Redesigning a minibinder for a minimal CRISPR polymerase domain

The starting design is an 87-residue minibinder with four helices and two strands. It sits against a minimal CRISPR polymerase domain-containing protein from an unclassified Flavobacterium.

Target sequence: MHNIYIRIDCDNVGDKIEFALYNDDPETAQKISDSIKINIKWLIDNMNQISKGKVLLIGSDDILFETNEEFFNIQKLENLRQEFFMKTNITLSIGVGISIIDALTNLNIAKISGKNRIILNRHSL

Starting design: QNDDVRKRIAELFDEFGDDDEGGDQIEAFVDVLLNSTPEEREDFYDSIEIYDAESGTWVSVEDLDEEDQEEFEDFVDRIEEIIREAQ

Binder Phe13, Phe16, Phe29, Phe44, Phe72 and Phe75 gather around the target helix bearing Thr105, Asn108, Ile109 and Ile112. The binder's first strand pairs with target Ile118 and Leu120.

Nothing here is measured: a model predicts every structure and every effect on binding. Replacements are always in the binder, and each design is built on and compared with the best so far, called the reference.

Q: Is the design with Phe13 to Tyr, Ser47 to Gly, Ile50 to Val and Tyr51 to Trp an upgrade on the start?

A: Yes, a large predicted upgrade, and it becomes the reference. Tyr13 adds a hydrogen bond to target Asn108 and reaches Lys111 and Ile112. Gly47 trades a hydrogen bond with target Asn121 for backbone pairing with Arg122. Trp51 gives up a hydrogen bond to target Gln75 but spreads over Ile74, Gln75, Glu78 and Ile118, while Val50 keeps Ile119 and leaves Arg117. The pose also shifts, so no single replacement earns the credit.

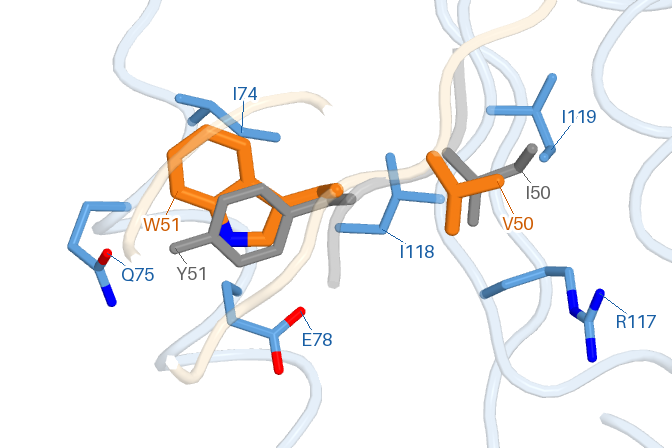
Tyr51 to Trp and Ile50 to Val near target Ile74, Glu78 and Ile119, with old side chains gray, new ones orange and target residues blue. Each close-up shows one of several predicted models, with close polar atoms joined by dashes; the discussion ignores those that don't recur across predictions.

Q: Does binding rise after Gly17 to Ala, Glu49 to Leu and Asp77 to Ala?

A: Yes, predicted binding rises, and all three are carried forward. Leu49 forfeits a salt bridge to target Arg122 but lies against both Leu120 and Arg122, suggesting that nonpolar cover suits this strand. Ala17 settles against target Lys111, with a backbone hydrogen bond to Lys115. Position 77 stays off the interface.

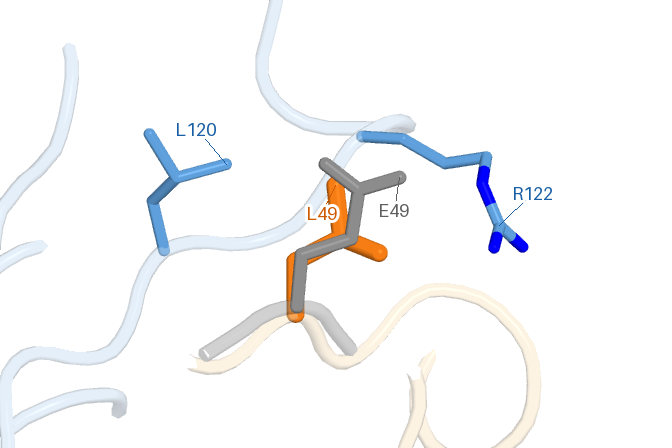
Glu49 to Leu beside target Leu120 and Arg122.

Q: Should we expect Val5 to Ala with Ile48 to Leu to keep, gain or lose binding?

A: It is likely to gain binding, and becomes the reference. Leu48 stays on target Ile109 and exchanges Ile119 for Asn121; position 5 has no lasting contact. Leucine's shape may fit better, but the contacts offer little explanation.

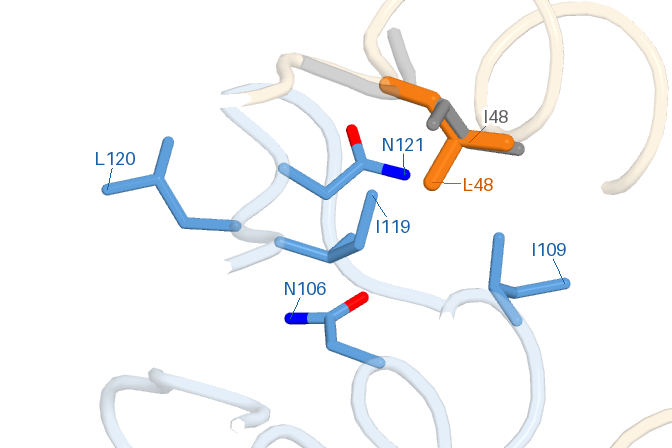
Ile48 to Leu among target Ile109, Ile119 and Asn121.

Q: Do Asp18 to Asn, Phe29 to Trp, Ala53 to Leu and Phe75 to Gln make an upgrade?

A: No, a large predicted downgrade. Asn18 replaces repulsion from target Asp15 with a hydrogen bond, Trp29 reaches target Ile112, and Leu53 reaches target Gln82. However, binder Tyr13 loses its hydrogen bond, and Gln75 puts a polar group against target Ile112. Those costs may outweigh the additions.

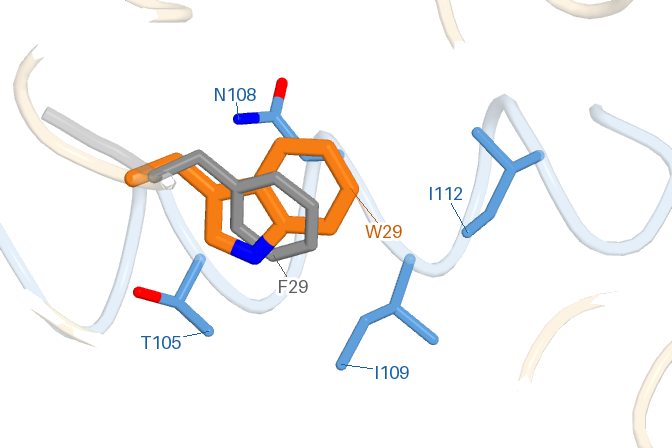
Phe29 to Trp near target Thr105, Asn108 and Ile112.

Q: Does binding rise with Tyr13 to Phe, Asp19 to Tyr, Asp43 to His and Trp58 to Val?

A: No, predicted binding falls sharply, and the model cannot place the binder reliably. The design removes Tyr13's hydroxyl, Asp19's salt bridge to target Lys111 and the ring covering target Ile74, Ile118 and Leu120. Asp43 also loses its place by target His123. Any of these could matter.

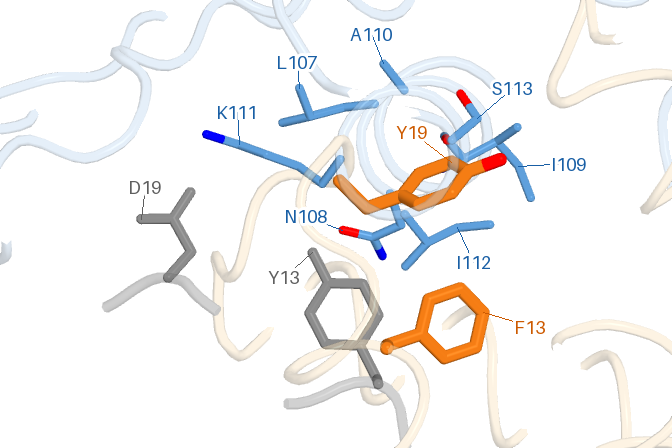
Asp19 to Tyr and Tyr13 to Phe, overlaid on the reference pose near target Asn108, Lys111 and Ile112.

Q: Will Tyr13 to Phe, Ser36 to Phe and Phe44 to Tyr keep, gain or lose binding?

A: They are likely to lose binding. Tyr44 adds hydrogen bonds to target Asp102 and Asn106, and Phe36 finds no stable partner. Phe13 retains its packing but cannot hydrogen-bond to target Asn108, which again hints that this hydroxyl is useful.

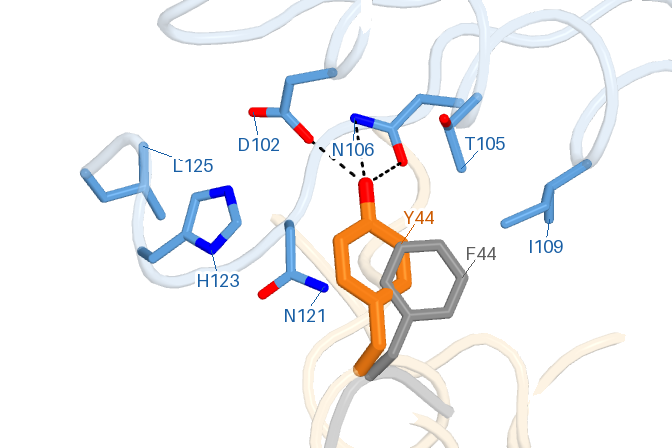
Phe44 to Tyr near target Asp102, Thr105 and Asn106.

Q: Are Phe16 to Ile, Glu21 to Asp, Ala28 to Met and Leu48 to Arg an upgrade?

A: No, a steep predicted downgrade. Ile16 still meets target Ile112, Asp21 remains near target Asp9, and Met28 reaches target Ile101 and Leu104. Arg48 forms a salt bridge with target Asp102, but binder Phe44 loses its backbone bond to Asn121. A long, charged side chain beside target Ile109 may disturb this nonpolar patch.

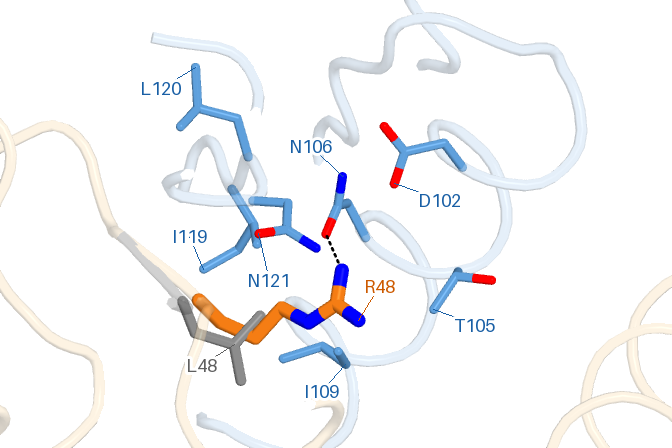
Leu48 to Arg near target Asp102, Asn106 and Ile109.

Q: Does binding rise after Asp46 to Ala and Asp65 to Glu?

A: No, predicted binding stays about flat, so the reference stands. Ala46 makes a backbone hydrogen bond to target Arg122, which needs no particular side chain. Position 65 has no regular partner either way.

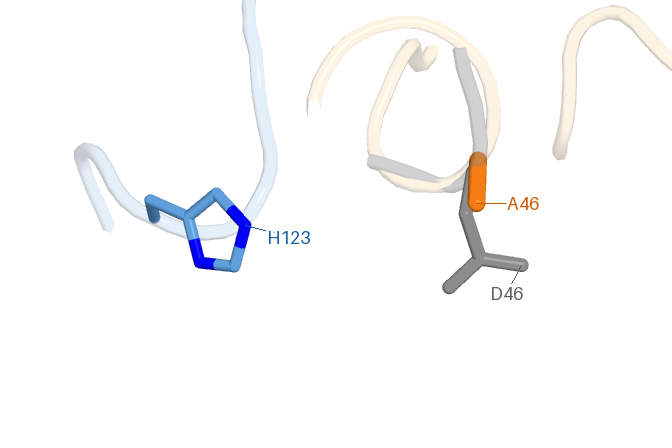
Asp46 to Ala beside target His123.

Q: What do we expect for binding from Ala53 to Val, Asp68 to Glu and Glu71 to Leu?

A: The design is likely to keep it, and the reference is unchanged. Val53 still touches target Glu78, and Glu68 preserves the salt bridge to target Arg117. Leu71 takes over contact with target Ser113, while binder Phe72 slips off Ile109 and Ile112. Gains and losses may cancel.

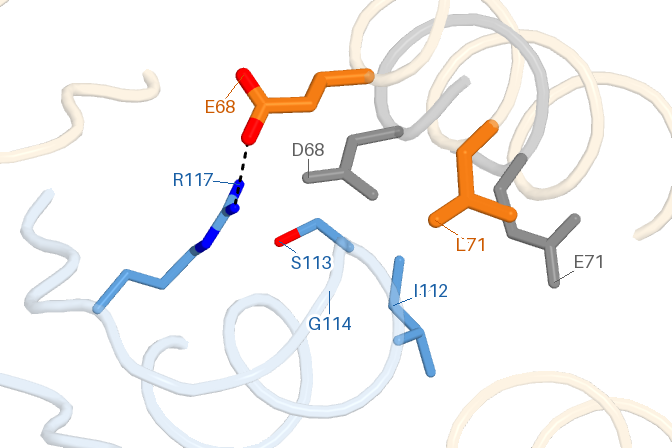
Asp68 to Glu and Glu71 to Leu near target Ser113 and Arg117.

Q: Is combining Asp46 to Asn, Ala53 to Val and Phe75 to Glu an upgrade?

A: No, a large predicted downgrade, with no dependable placement. Val53 was just tolerated, and Asp46 only grazed the target. Suspicion therefore falls on Glu75, which puts a charge where a ring covered target Ile112.

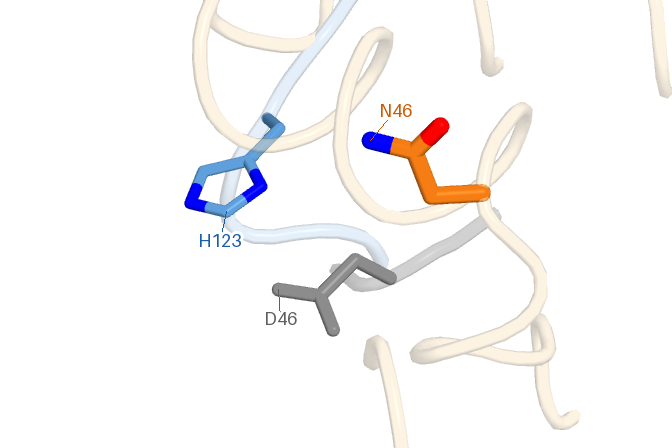
Asp46 to Asn, overlaid on the reference pose beside target His123.

Q: Does binding rise following Asp18 to Lys, Leu49 to Ser and Trp58 to Met?

A: No, predicted binding drops steeply. Lys18 loses the backbone bond to target Lys115. Ser49 keeps the strand pairing and hydrogen-bonds to target Arg122, but gives up leucine's packing. Met58 leaves target Ile74 and Ile118. Thinner nonpolar cover is a plausible cause.

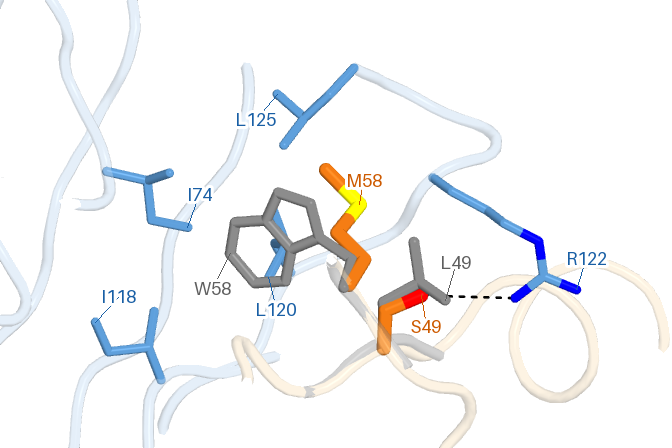
Leu49 to Ser and Trp58 to Met near target Ile74, Leu120 and Arg122.

Q: Would Ile9 to Leu, Tyr13 to His, Phe16 to Tyr and Ala86 to Gly keep, gain or lose binding?

A: They are likely to lose a great deal. His13 and Tyr16 preserve the contacts with target Asn108 and Ile112, and positions 9 and 86 lie off the interface. Binder Phe72 leaves Ile112 and binder Asp68 leaves Ser113, but this hardly explains so large a drop.

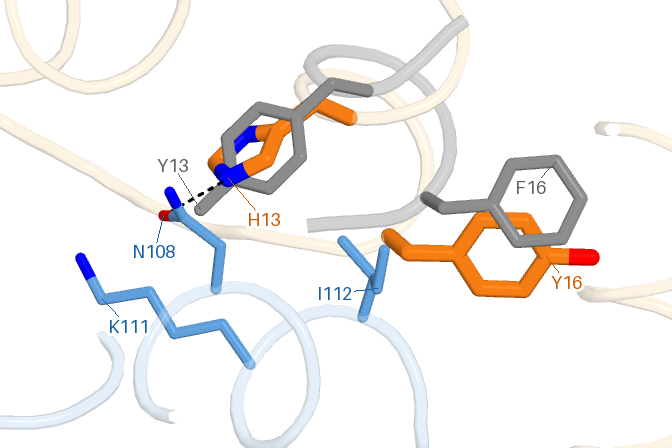
Tyr13 to His and Phe16 to Tyr near target Asn108, Lys111 and Ile112.

Q: Do Phe16 to Leu, Asp18 to Asn and Leu49 to Phe amount to an upgrade?

A: No, a major predicted downgrade, and the binder's position becomes uncertain. The old residues met target Ile112, Lys115, Leu120 and Arg122. Replacements at all three positions have appeared in earlier losses, so the cause cannot be isolated.

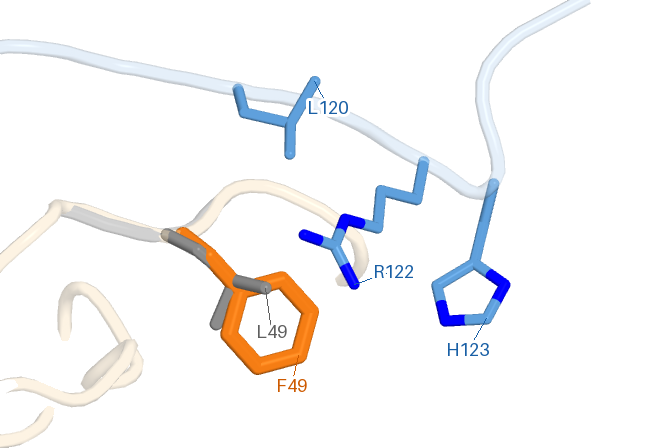
Leu49 to Phe near target Leu120, Arg122 and His123.

Q: Does binding rise with Asp18 to Tyr and Glu40 to Tyr?

A: No, predicted binding falls a long way, leaving no trustworthy pose. Glu40 only brushed target Leu125, whereas Asp18 made a backbone bond to target Lys115. Aspartate may support the loop's shape despite the like charge of target Asp15.

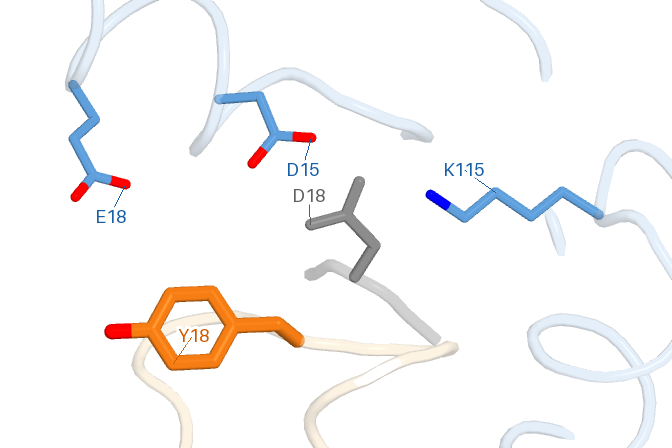
Asp18 to Tyr near target Asp15, Glu18 and Lys115.

Q: Is the design with Asp19 to Val, Ala28 to Glu and Asp46 to Pro expected to keep, gain or lose binding?

A: It is likely to lose heavily, and its placement is unresolved. Val19 cannot form the salt bridge to target Lys111, Glu28 brings charge toward target Ile101 and Leu104, and Pro46 may strain the binder's third helix. Each is a possible cause.

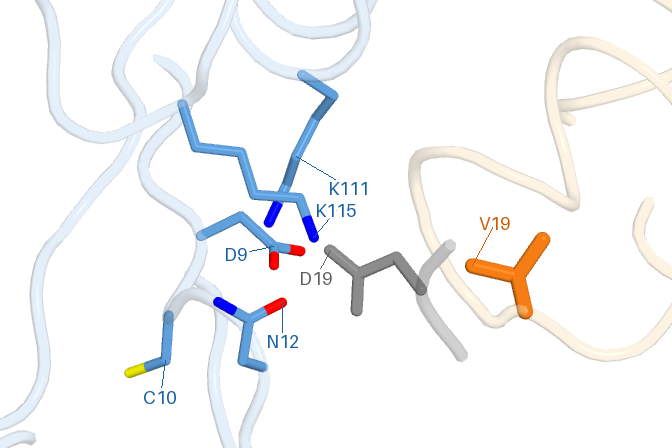
Asp19 to Val, overlaid on the reference pose near target Asp9, Lys111 and Lys115.

Q: Are Arg41 to Phe, Gly47 to Phe and Glu71 to Ala an upgrade?

A: No, a large predicted downgrade. Phe47 keeps the backbone pairing and adds contact with target Arg122 and His123, while positions 41 and 71 remain marginal. Binder Phe72 and Asp68 lose target Ile112 and Ser113, respectively. Bulk in place of glycine may disturb the fit, though the contacts leave this open.

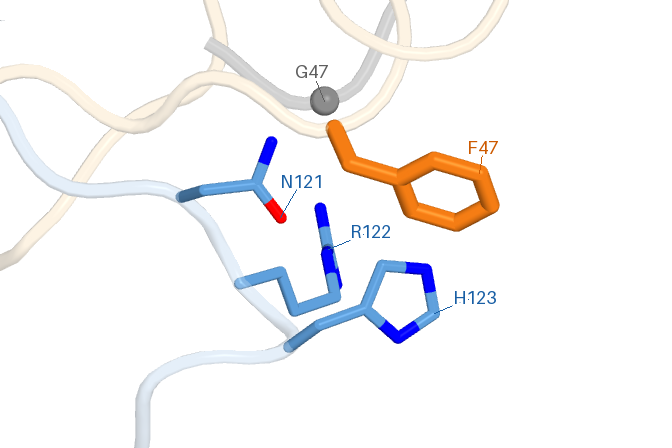
Gly47 to Phe beside target Asn121, Arg122 and His123.

Q: Does binding rise after Gln25 to Asp, Leu64 to Ile and Asp65 to Glu?

A: Yes, predicted binding rises, and this becomes the reference. Asp25 stays against target Leu104 and gains a salt bridge to Arg7, despite nearby Asp62. Ile64 loosens contact with target Arg117, and Glu65 has no steady partner. The salt bridge is the likeliest contributor, though it is not tested alone.

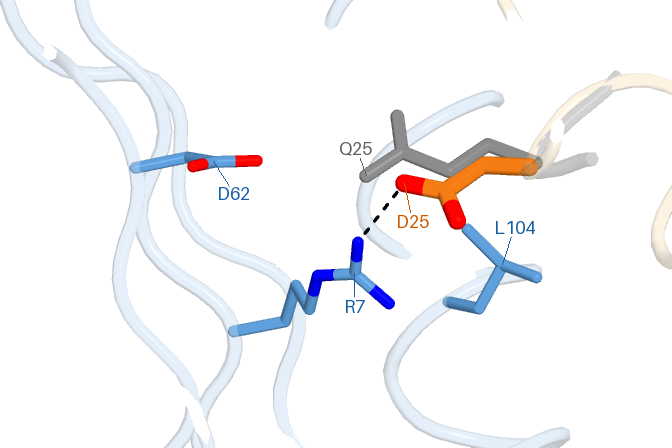
Gln25 to Asp among target Arg7, Asp62 and Leu104.

Q: Should Asp46 to Ala, Ala53 to Ser and Asp68 to Asn keep, gain or lose binding?

A: They are likely to keep it, and are not carried forward. Ala46 and Ser53 preserve contact with target Arg122 and Glu78. Asn68 loses the salt bridge to target Arg117, but binder Glu65 picks it up, perhaps compensating.

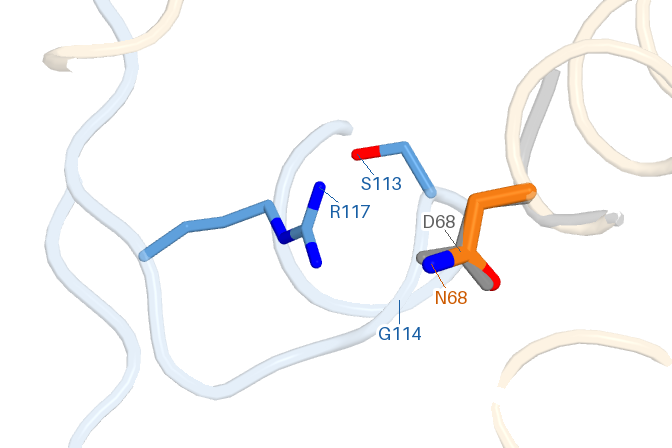
Asp68 to Asn near target Ser113, Gly114 and Arg117.

Q: Do Asp20 to Ser, Val50 to Ala and Glu71 to Ser give an upgrade?

A: No, the prediction is a sideways move, so the reference holds. Ser20 gives up a hydrogen bond to target Gly14 but escapes repulsion from Asp15. Ala50 retreats from target Arg117 and Ile119, while Ser71 hydrogen-bonds to the backbone of target Ile112. These exchanges seem to balance.

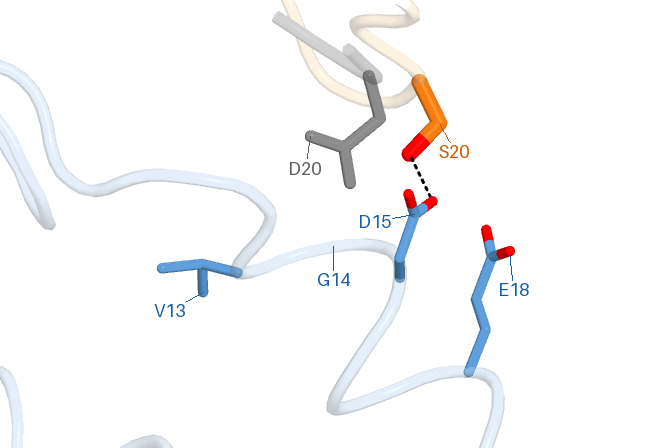
Asp20 to Ser near target Gly14 and Asp15.

The best design overall is the one that introduces Asp25, Ile64 and Glu65, on top of the first three sets of replacements. It is predicted to bind far better than the start, with a confidently modelled interface.

Final design: QNDDARKRIAELYDEFADDDEGGDDIEAFVDVLLNSTPEEREDFYDGLLVWDAESGTWVSVEDIEEEDQEEFEDFVARIEEIIREAQ

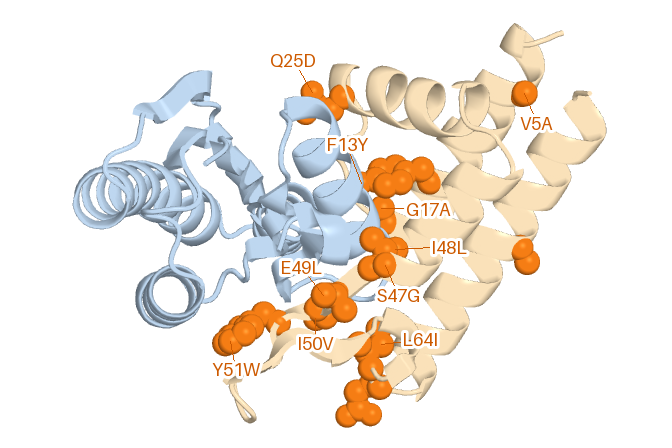
The whole final complex, with the target pale blue, the binder pale orange and side chains that differ from the start as orange spheres.

So what does this target want? Around its helix at Thr105 to Ile112, the predictions favor a nonpolar, largely aromatic cover from binder Phe16, Phe29, Phe44, Leu48, Phe72 and Phe75, with Tyr13 hydrogen-bonding to target Asn108. Along its strand at Ile118 to Arg122, they favor backbone pairing through binder Gly47, Leu49 and Trp51, with Trp51 and Trp58 covering target Ile74.

At the rim, they favor binder acids facing target bases: Asp19 at Lys111, Asp25 at Arg7, and an acid at 68 or 65 for Arg117. Binder positions 46, 53 and 71 accept some variation.

With the caution that replacements always come in groups, the predictions argue against charged or polar side chains at binder positions 48 and 75, bulk at 47, shrinking Trp58, and replacing Tyr13, Phe16, Asp18 or Asp19. An added contact is no guarantee of better predicted binding, especially when established ones are lost.